Researcher: The target is a DUF6894 domain-containing protein from Rhizobiaceae: MTRYFFHICSRAERIEDREGADFNTLNAALDDARLAAREILAEDVRKGQVDETRMFEIVDESGRLVARMPFSDAIN

The starting nanobody is: QVQLVESGGALVQPGGSLRLSCAASGFTSRLVWTRWYRQAPGKEREWVAGMFATSSGTSYEDSVKGRFTISRDDARNTVYLQMNSLKPEDTAVYYCNVLGSSDYWGQGTQVTVSS

This is the structural model for those sequences.
Amino acid sequence: MTRYFFHICSRAERIEDREGADFNTLNAALDDARLAAREILAEDVRKGQVDETRMFEIVDESGRLVARMPFSDAIN
Amino acid sequence: QVQLVESGGALVQPGGSLRLSCAASGFTSRLVWTRWYRQAPGKEREWVAGMFATSSGTSYEDSVKGRFTISRDDARNTVYLQMNSLKPEDTAVYYCNVLGSSDYWGQGTQVTVSS
């Protein structure tokens, strides 16, 4: 189990994930992030409030950036 | 309009159990990033537990680990916090939080643990 932190970043702001979540592998963490991004983006679309610059910055316990995932990639 | 309404807070004896509910309305999608926070009188609000997109993405504050369990019922758009082995230190207003298109908060439910 490794703890990953899923920060939401955009041109306007950064929302830090101070709590994180535990996963067996990075691929499991990326799969969950894709699901979360898809659901959030679906809500944004229904509200007419899509911010195309939104992404996850996924960081491990040592503070190392291990992945960037634009929300738009969750639907491609 | 999105609303989160917590319920289930009560007065309970030390060692007792409670289950808190957070009912979400106005969402048309699945709740995918849910958290519980608490705030004791005169203290800052603190994180308690969180659930990311699946149940394998849960996390807990060290002081509640093994005693509290976060869960979700997608059919009802409801998040739960099962609290066991309650201690006087768990006395607080408990808040539900959902991160979706916006950062949504409930109004809170009071939990009091006292003999």

Modeller: All structures and binding outcomes here are computed predictions, and none has been measured.

Researcher: Numbering each chain sequentially, binder F52 in CDR2 nestles among target F6, F23, D32, A33, A36 and F56. Binder S101 in CDR3 hydrogen-bonds to target E43 and D44 and touches K47. Is F52->E with S101->V better, worse or the same for binding?

Modeller: Worse, by prediction, so the start remains the working design. No reliable pose emerges. Burying a carboxylate among aromatic rings is probably costly, but valine also removes a hydroxyl, so either replacement could be responsible.

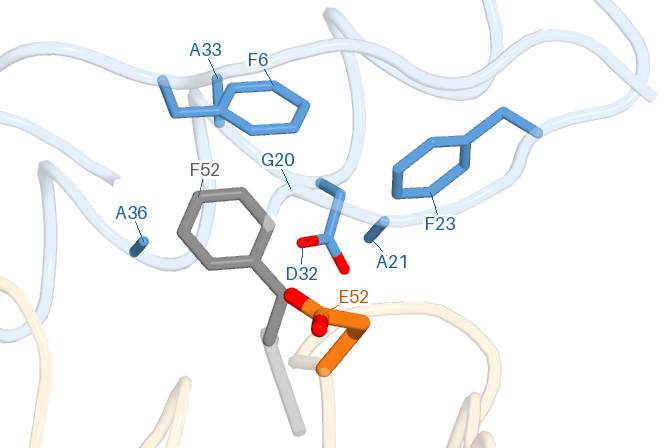
F52->E, with the old side chain gray, the new one orange and target residues, including F6, F23 and D32, blue. These views use one predicted model apiece and draw its polar contacts as dashes; the text follows the consensus of the predictions, so the two can differ.

Researcher: Binder F27 in CDR1 rests against target E43. Is F27->H likely to make the binder stickier?

Modeller: No, likely unchanged. Histidine only grazes target E43 and R46, but another flat ring may be an adequate substitute here.

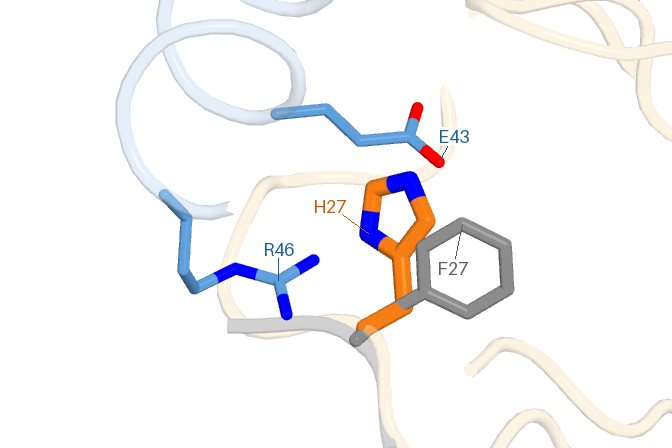
F27->H beside target E43 and R46.

Researcher: Binder T28 in CDR1 hydrogen-bonds to target R46, and binder Y104 in CDR3 to target E43 and K47. Suppose T28->G and Y104->M are introduced. What happens to binding?

Modeller: Probably little change. Glycine bonds to target R46 through its backbone, while methionine finds no lasting contact. New interactions elsewhere, including a salt bridge from binder R35 to target D17, may compensate.

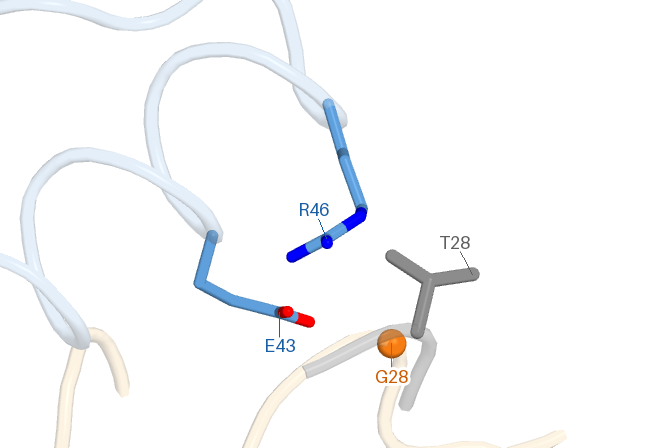
T28->G with target E43 and R46.

Researcher: Is T28->N, replacing that same partner of target R46, a gain or a loss?

Modeller: Seemingly neither; the prediction is a wash. Asparagine lies against target R46 without the hydrogen bond, suggesting that bond is dispensable.

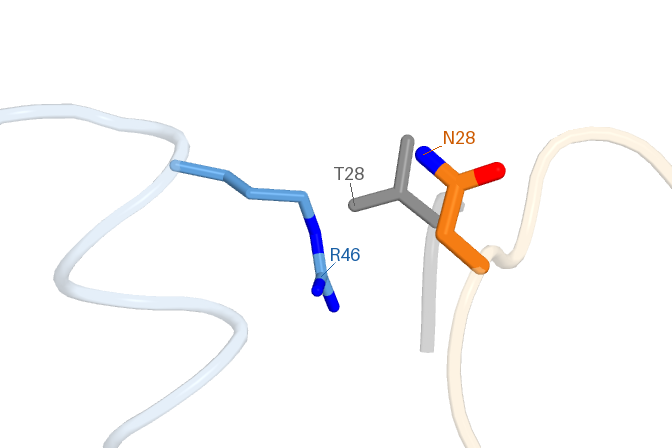
T28->N next to target R46.

Researcher: Next, T28->E changes that position again, while R35->P replaces a CDR1 arginine that brushes target D17 and E19. Is this variant better, worse or the same?

Modeller: Far worse in the prediction, with no dependable pose. Glutamate ought to suit a neighbouring arginine, so I suspect the proline, which lacks a backbone hydrogen-bond donor and could distort the strand near binder W33. The pair doesn't isolate that effect.

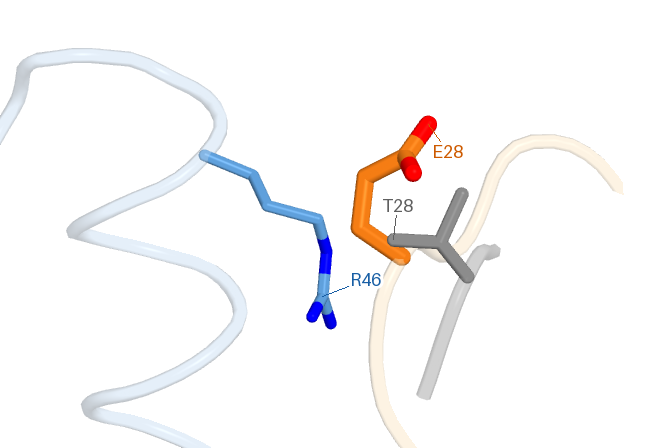
T28->E near target R46, with the variant laid onto the earlier design's pose.

Researcher: Binder V32 in CDR1 sits against target A36 and E39. Is V32->T likely to make it stickier?

Modeller: No, binding is predicted to stay level. Threonine keeps both contacts, probably because its branched shape closely matches valine's.

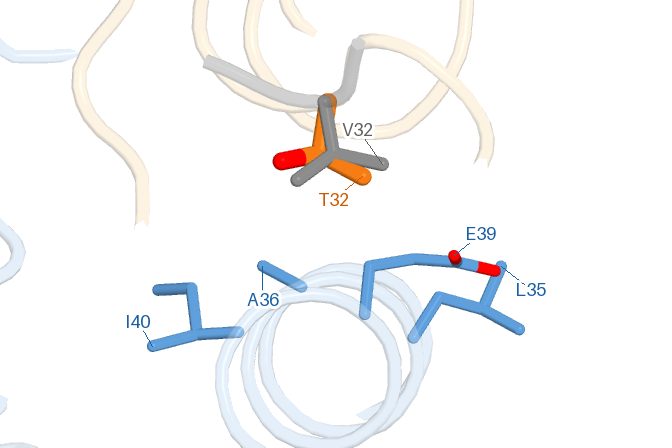
V32->T among target L35, A36, E39 and I40.

Researcher: In CDR3, G100 skims target I40 and E43, and binder S102 hardly reaches target K47. Suppose G100->Y and S102->R go in. What happens?

Modeller: Binding likely improves, and this becomes the working design. Tyrosine leans on target E39 and E43, while arginine has no stable partner. Binder W33 and R35 gain bonds to target D17, though binder S101 loses those to target E43 and D44. Added packing or positive charge near an acidic surface could each contribute.

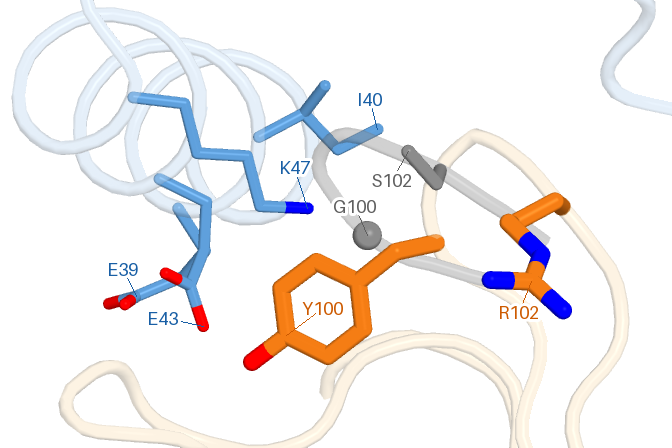
G100->Y and S102->R with target E39, I40, E43 and K47.

Researcher: Binder S59 in CDR2 hydrogen-bonds to the backbone of target G20 and touches A21. Is S59->D a gain or a loss?

Modeller: A large predicted loss. Aspartate forms a salt bridge with target R3 but sits close to target D22, and binder W33 loses its hold on target I8 and D17. Repulsion and the disturbed tryptophan probably outweigh the new bridge.

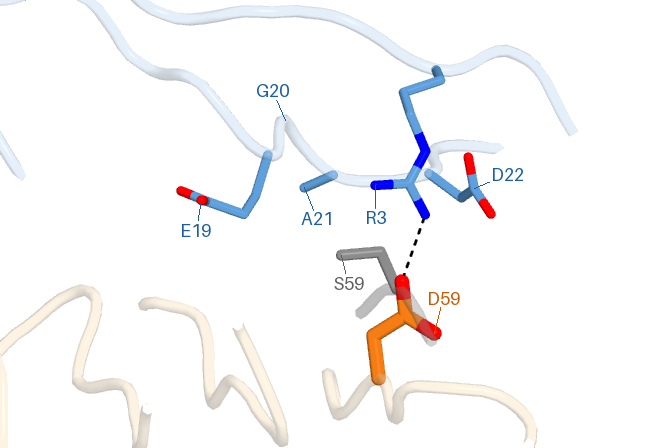
S59->D near target R3, G20, A21 and D22.

Researcher: Binder F52 fills the pocket lined by target F6, F23, A33, A36 and F56. Is F52->W better, worse or the same as the working design?

Modeller: Worse, as modelled. Tryptophan keeps target F6 and F23 but trades D32, A33, A36 and F56 for D17, G20 and A21. The larger ring seems unable to sit where phenylalanine does.

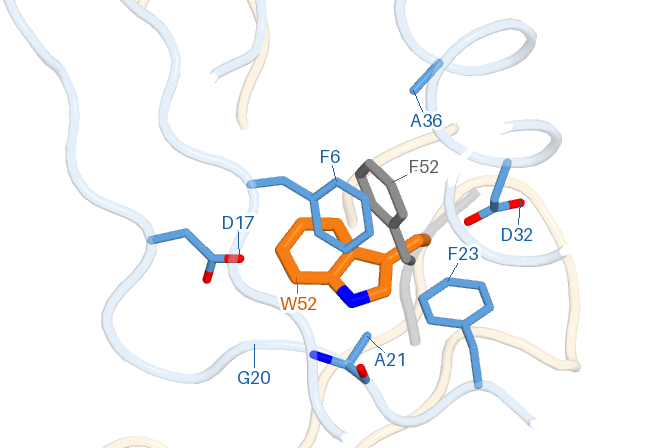
F52->W amid target F6, D17, G20, A21 and F23.

Researcher: Binder T58 in CDR2 shares a backbone hydrogen bond with target D22. Is T58->V likely to make the binder stickier?

Modeller: No, likely unchanged. The bond survives, presumably because it joins main-chain atoms and needs no threonine hydroxyl.

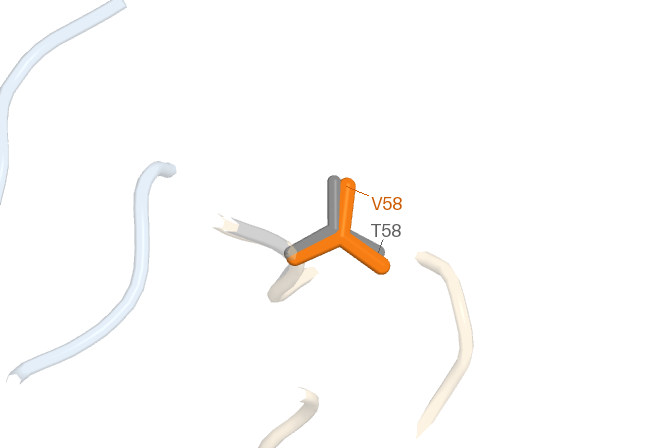
T58->V, with no target residue close enough to be drawn.

Researcher: Binder Y100 lies against target E39 and E43. Suppose Y100->S is introduced. What happens to binding?

Modeller: Probably very little. Serine hydrogen-bonds to target E43, which may offset the lost packing. The aromatic ring appears optional, though the working design keeps it.

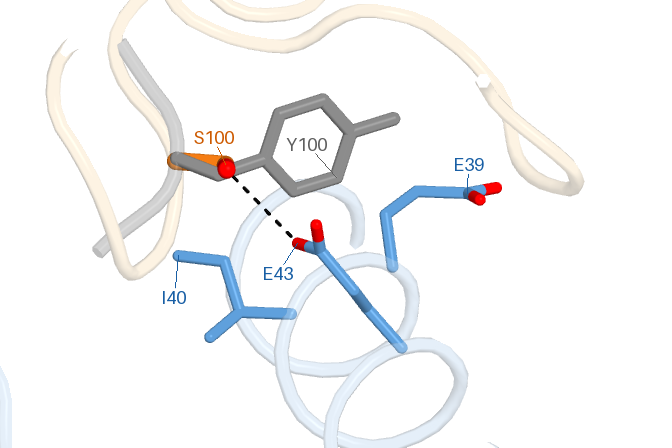
Y100->S beside target E39, I40 and E43.

Researcher: Binder F27 now only grazes target E43. Is F27->N a gain or a loss?

Modeller: Seemingly a loss, going by the prediction. Asparagine hydrogen-bonds to target R46, while binder T28 loses contact with that arginine. Since histidine is tolerated at position 27, a ring there may help shape CDR1.

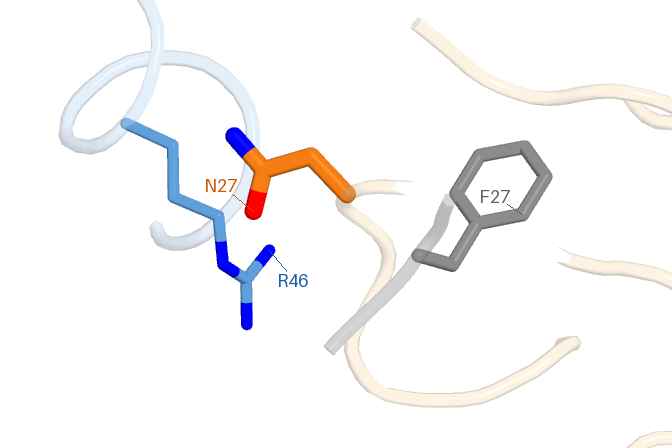
F27->N near target R46, with the old binder laid onto the new pose.

Researcher: In CDR2, T54 grips target D32 through packing and both backbone and side-chain hydrogen bonds. Binder G57 skims target A21, D22, F23 and D32. Is T54->S with G57->S better, worse or the same?

Modeller: Predicted to be worse. Binder S54 keeps only the backbone bond, and S57 meets target F23. The backbone link from binder T58 to target D22 disappears. A looser grip on D32 or crowding where glycine left room could explain it.

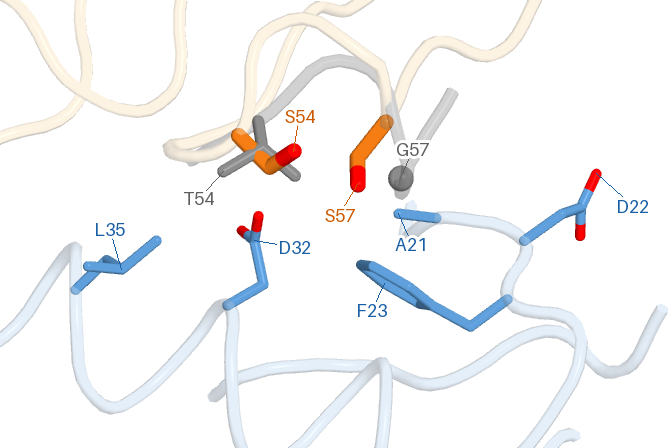
T54->S and G57->S with target A21, D22, F23 and D32.

Researcher: Binder Y104 now just brushes target K47. Is Y104->H likely to make it stickier?

Modeller: No, the expected binding is about the same. Histidine has no lasting target contact, and there was probably little to lose.

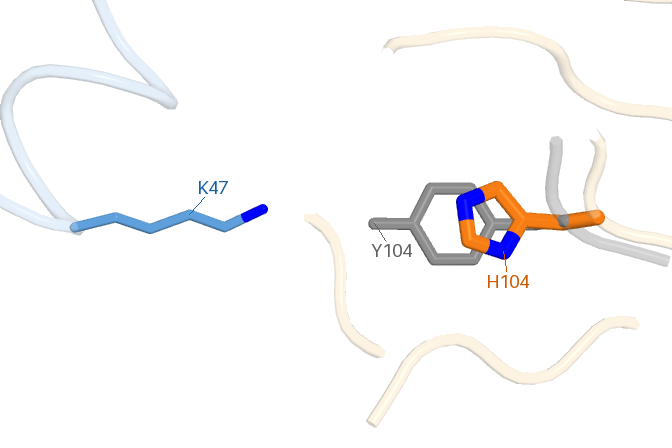
Y104->H near target K47.

Researcher: Binder L99 in CDR3 has no consistent contact with the target. Suppose L99->Q is introduced. What happens?

Modeller: Binding is predicted to improve, and the replacement joins the working design. Glutamine only brushes target I15, but binder R30 and V32 gain packing against target L35 and I40, respectively. The benefit may be indirect, through how CDR1 settles.

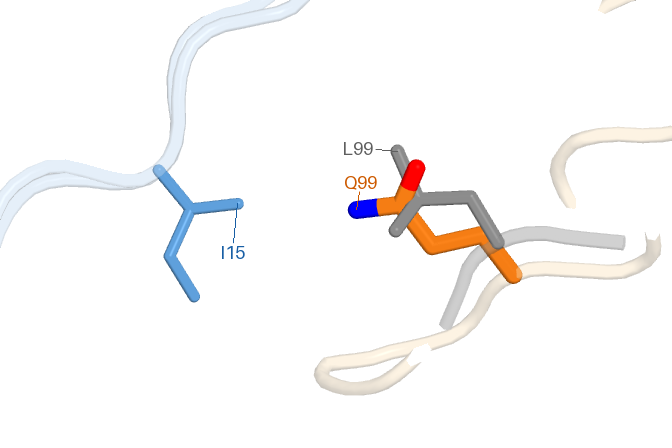
L99->Q beside target I15.

Researcher: Binder D103, also in CDR3, likewise lacks a regular target partner. Is D103->E a gain or a loss?

Modeller: A computed gain, so it is carried forward. Glutamate finds no steady partner either. Binder S56 picks up target F23 while binder V32 loses target I40, which doesn't clearly explain the result.

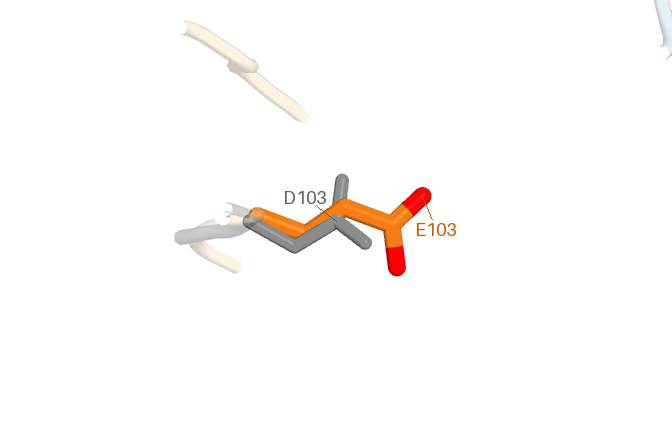
D103->E, with no target residue near enough to be drawn.

Researcher: Binder S59 bonds to the backbone of target G20, and binder Y100 covers target E39, I40 and E43. Is S59->A with Y100->L better, worse or the same?

Modeller: Better, by prediction, and both enter the working design. Alanine rests against target R3 and leucine against target E43. Binder T28 now bonds to target R46 through its backbone. Nonpolar groups may suit the carbon stems of these charged target residues, but neither replacement can be credited alone.

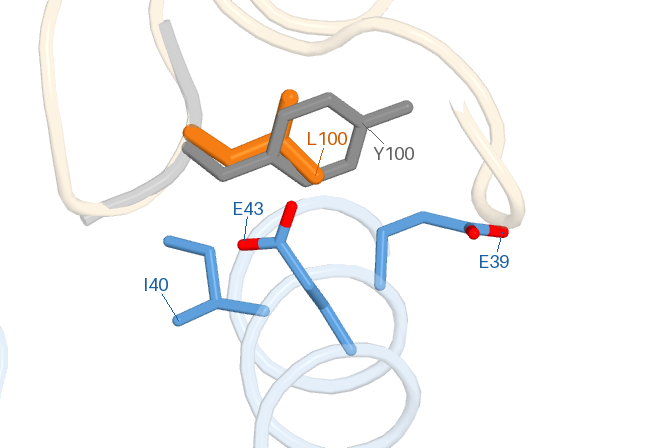
Y100->L with target E39, I40 and E43.

Researcher: Binder R102 has no stable target contact, and binder Y104 lightly touches target K47. Are R102->I and Y104->G together likely to make it stickier?

Modeller: No, likely less sticky, so neither is kept. Neither new residue engages the target steadily, and the binder loses T28's backbone bond to target R46 and A59's contact with target R3. Lost positive charge or a floppier CDR3 could be the cause.

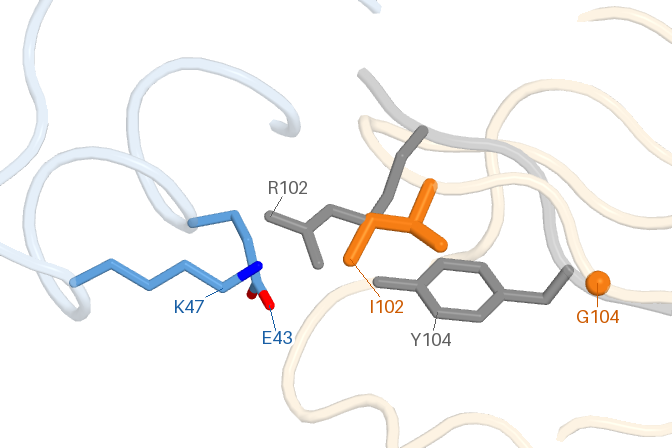
R102->I and Y104->G near target E43 and K47.

Researcher: Which design comes out best overall?

Modeller: The one carrying S59->A, L99->Q, G100->L, S102->R and D103->E. It is predicted to bind far better than the start, with a confidently modelled interface: QVQLVESGGALVQPGGSLRLSCAASGFTSRLVWTRWYRQAPGKEREWVAGMFATSSGTAYEDSVKGRFTISRDDARNTVYLQMNSLKPEDTAVYYCNVQLSREYWGQGTQVTVSS

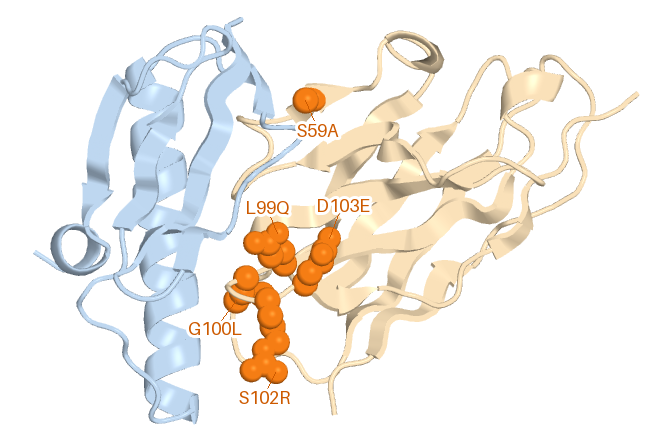
The final complex, with the target pale blue, the binder pale orange and side chains that differ from the start as orange spheres.

Researcher: What does this target want from a binder?

Modeller: The predictions favor an aromatic core, with binder F52 in the pocket around target F6, F23, A36 and F56, and binder W33 against target F6, I8, D17 and F56. Beside it, they favor keeping binder T54, which bonds to target D32, together with G57. Position 58 pairs with the backbone of target D22 as either threonine or valine. Framework Y37 and W47 meet target E19, though like W33 they are never varied.

Along the target helix from E39 to R46, the predictions are more permissive. Binder position 27 seems to prefer a ring, 28 accepts small neutral residues, 32 takes valine or threonine, and 100 accommodates leucine, tyrosine or serine. They also favor a small uncharged residue at 59 and a CDR3 with Q99, R102 and E103, although those make little direct contact and the arginine's share is never isolated.

They argue against tryptophan at binder position 52, aspartate at 59 and asparagine at 27 and, less certainly because these come in pairs, against glutamate at 52 and proline at 35. A new salt bridge or hydrogen bond is not expected to help when it unsettles the contacts around it.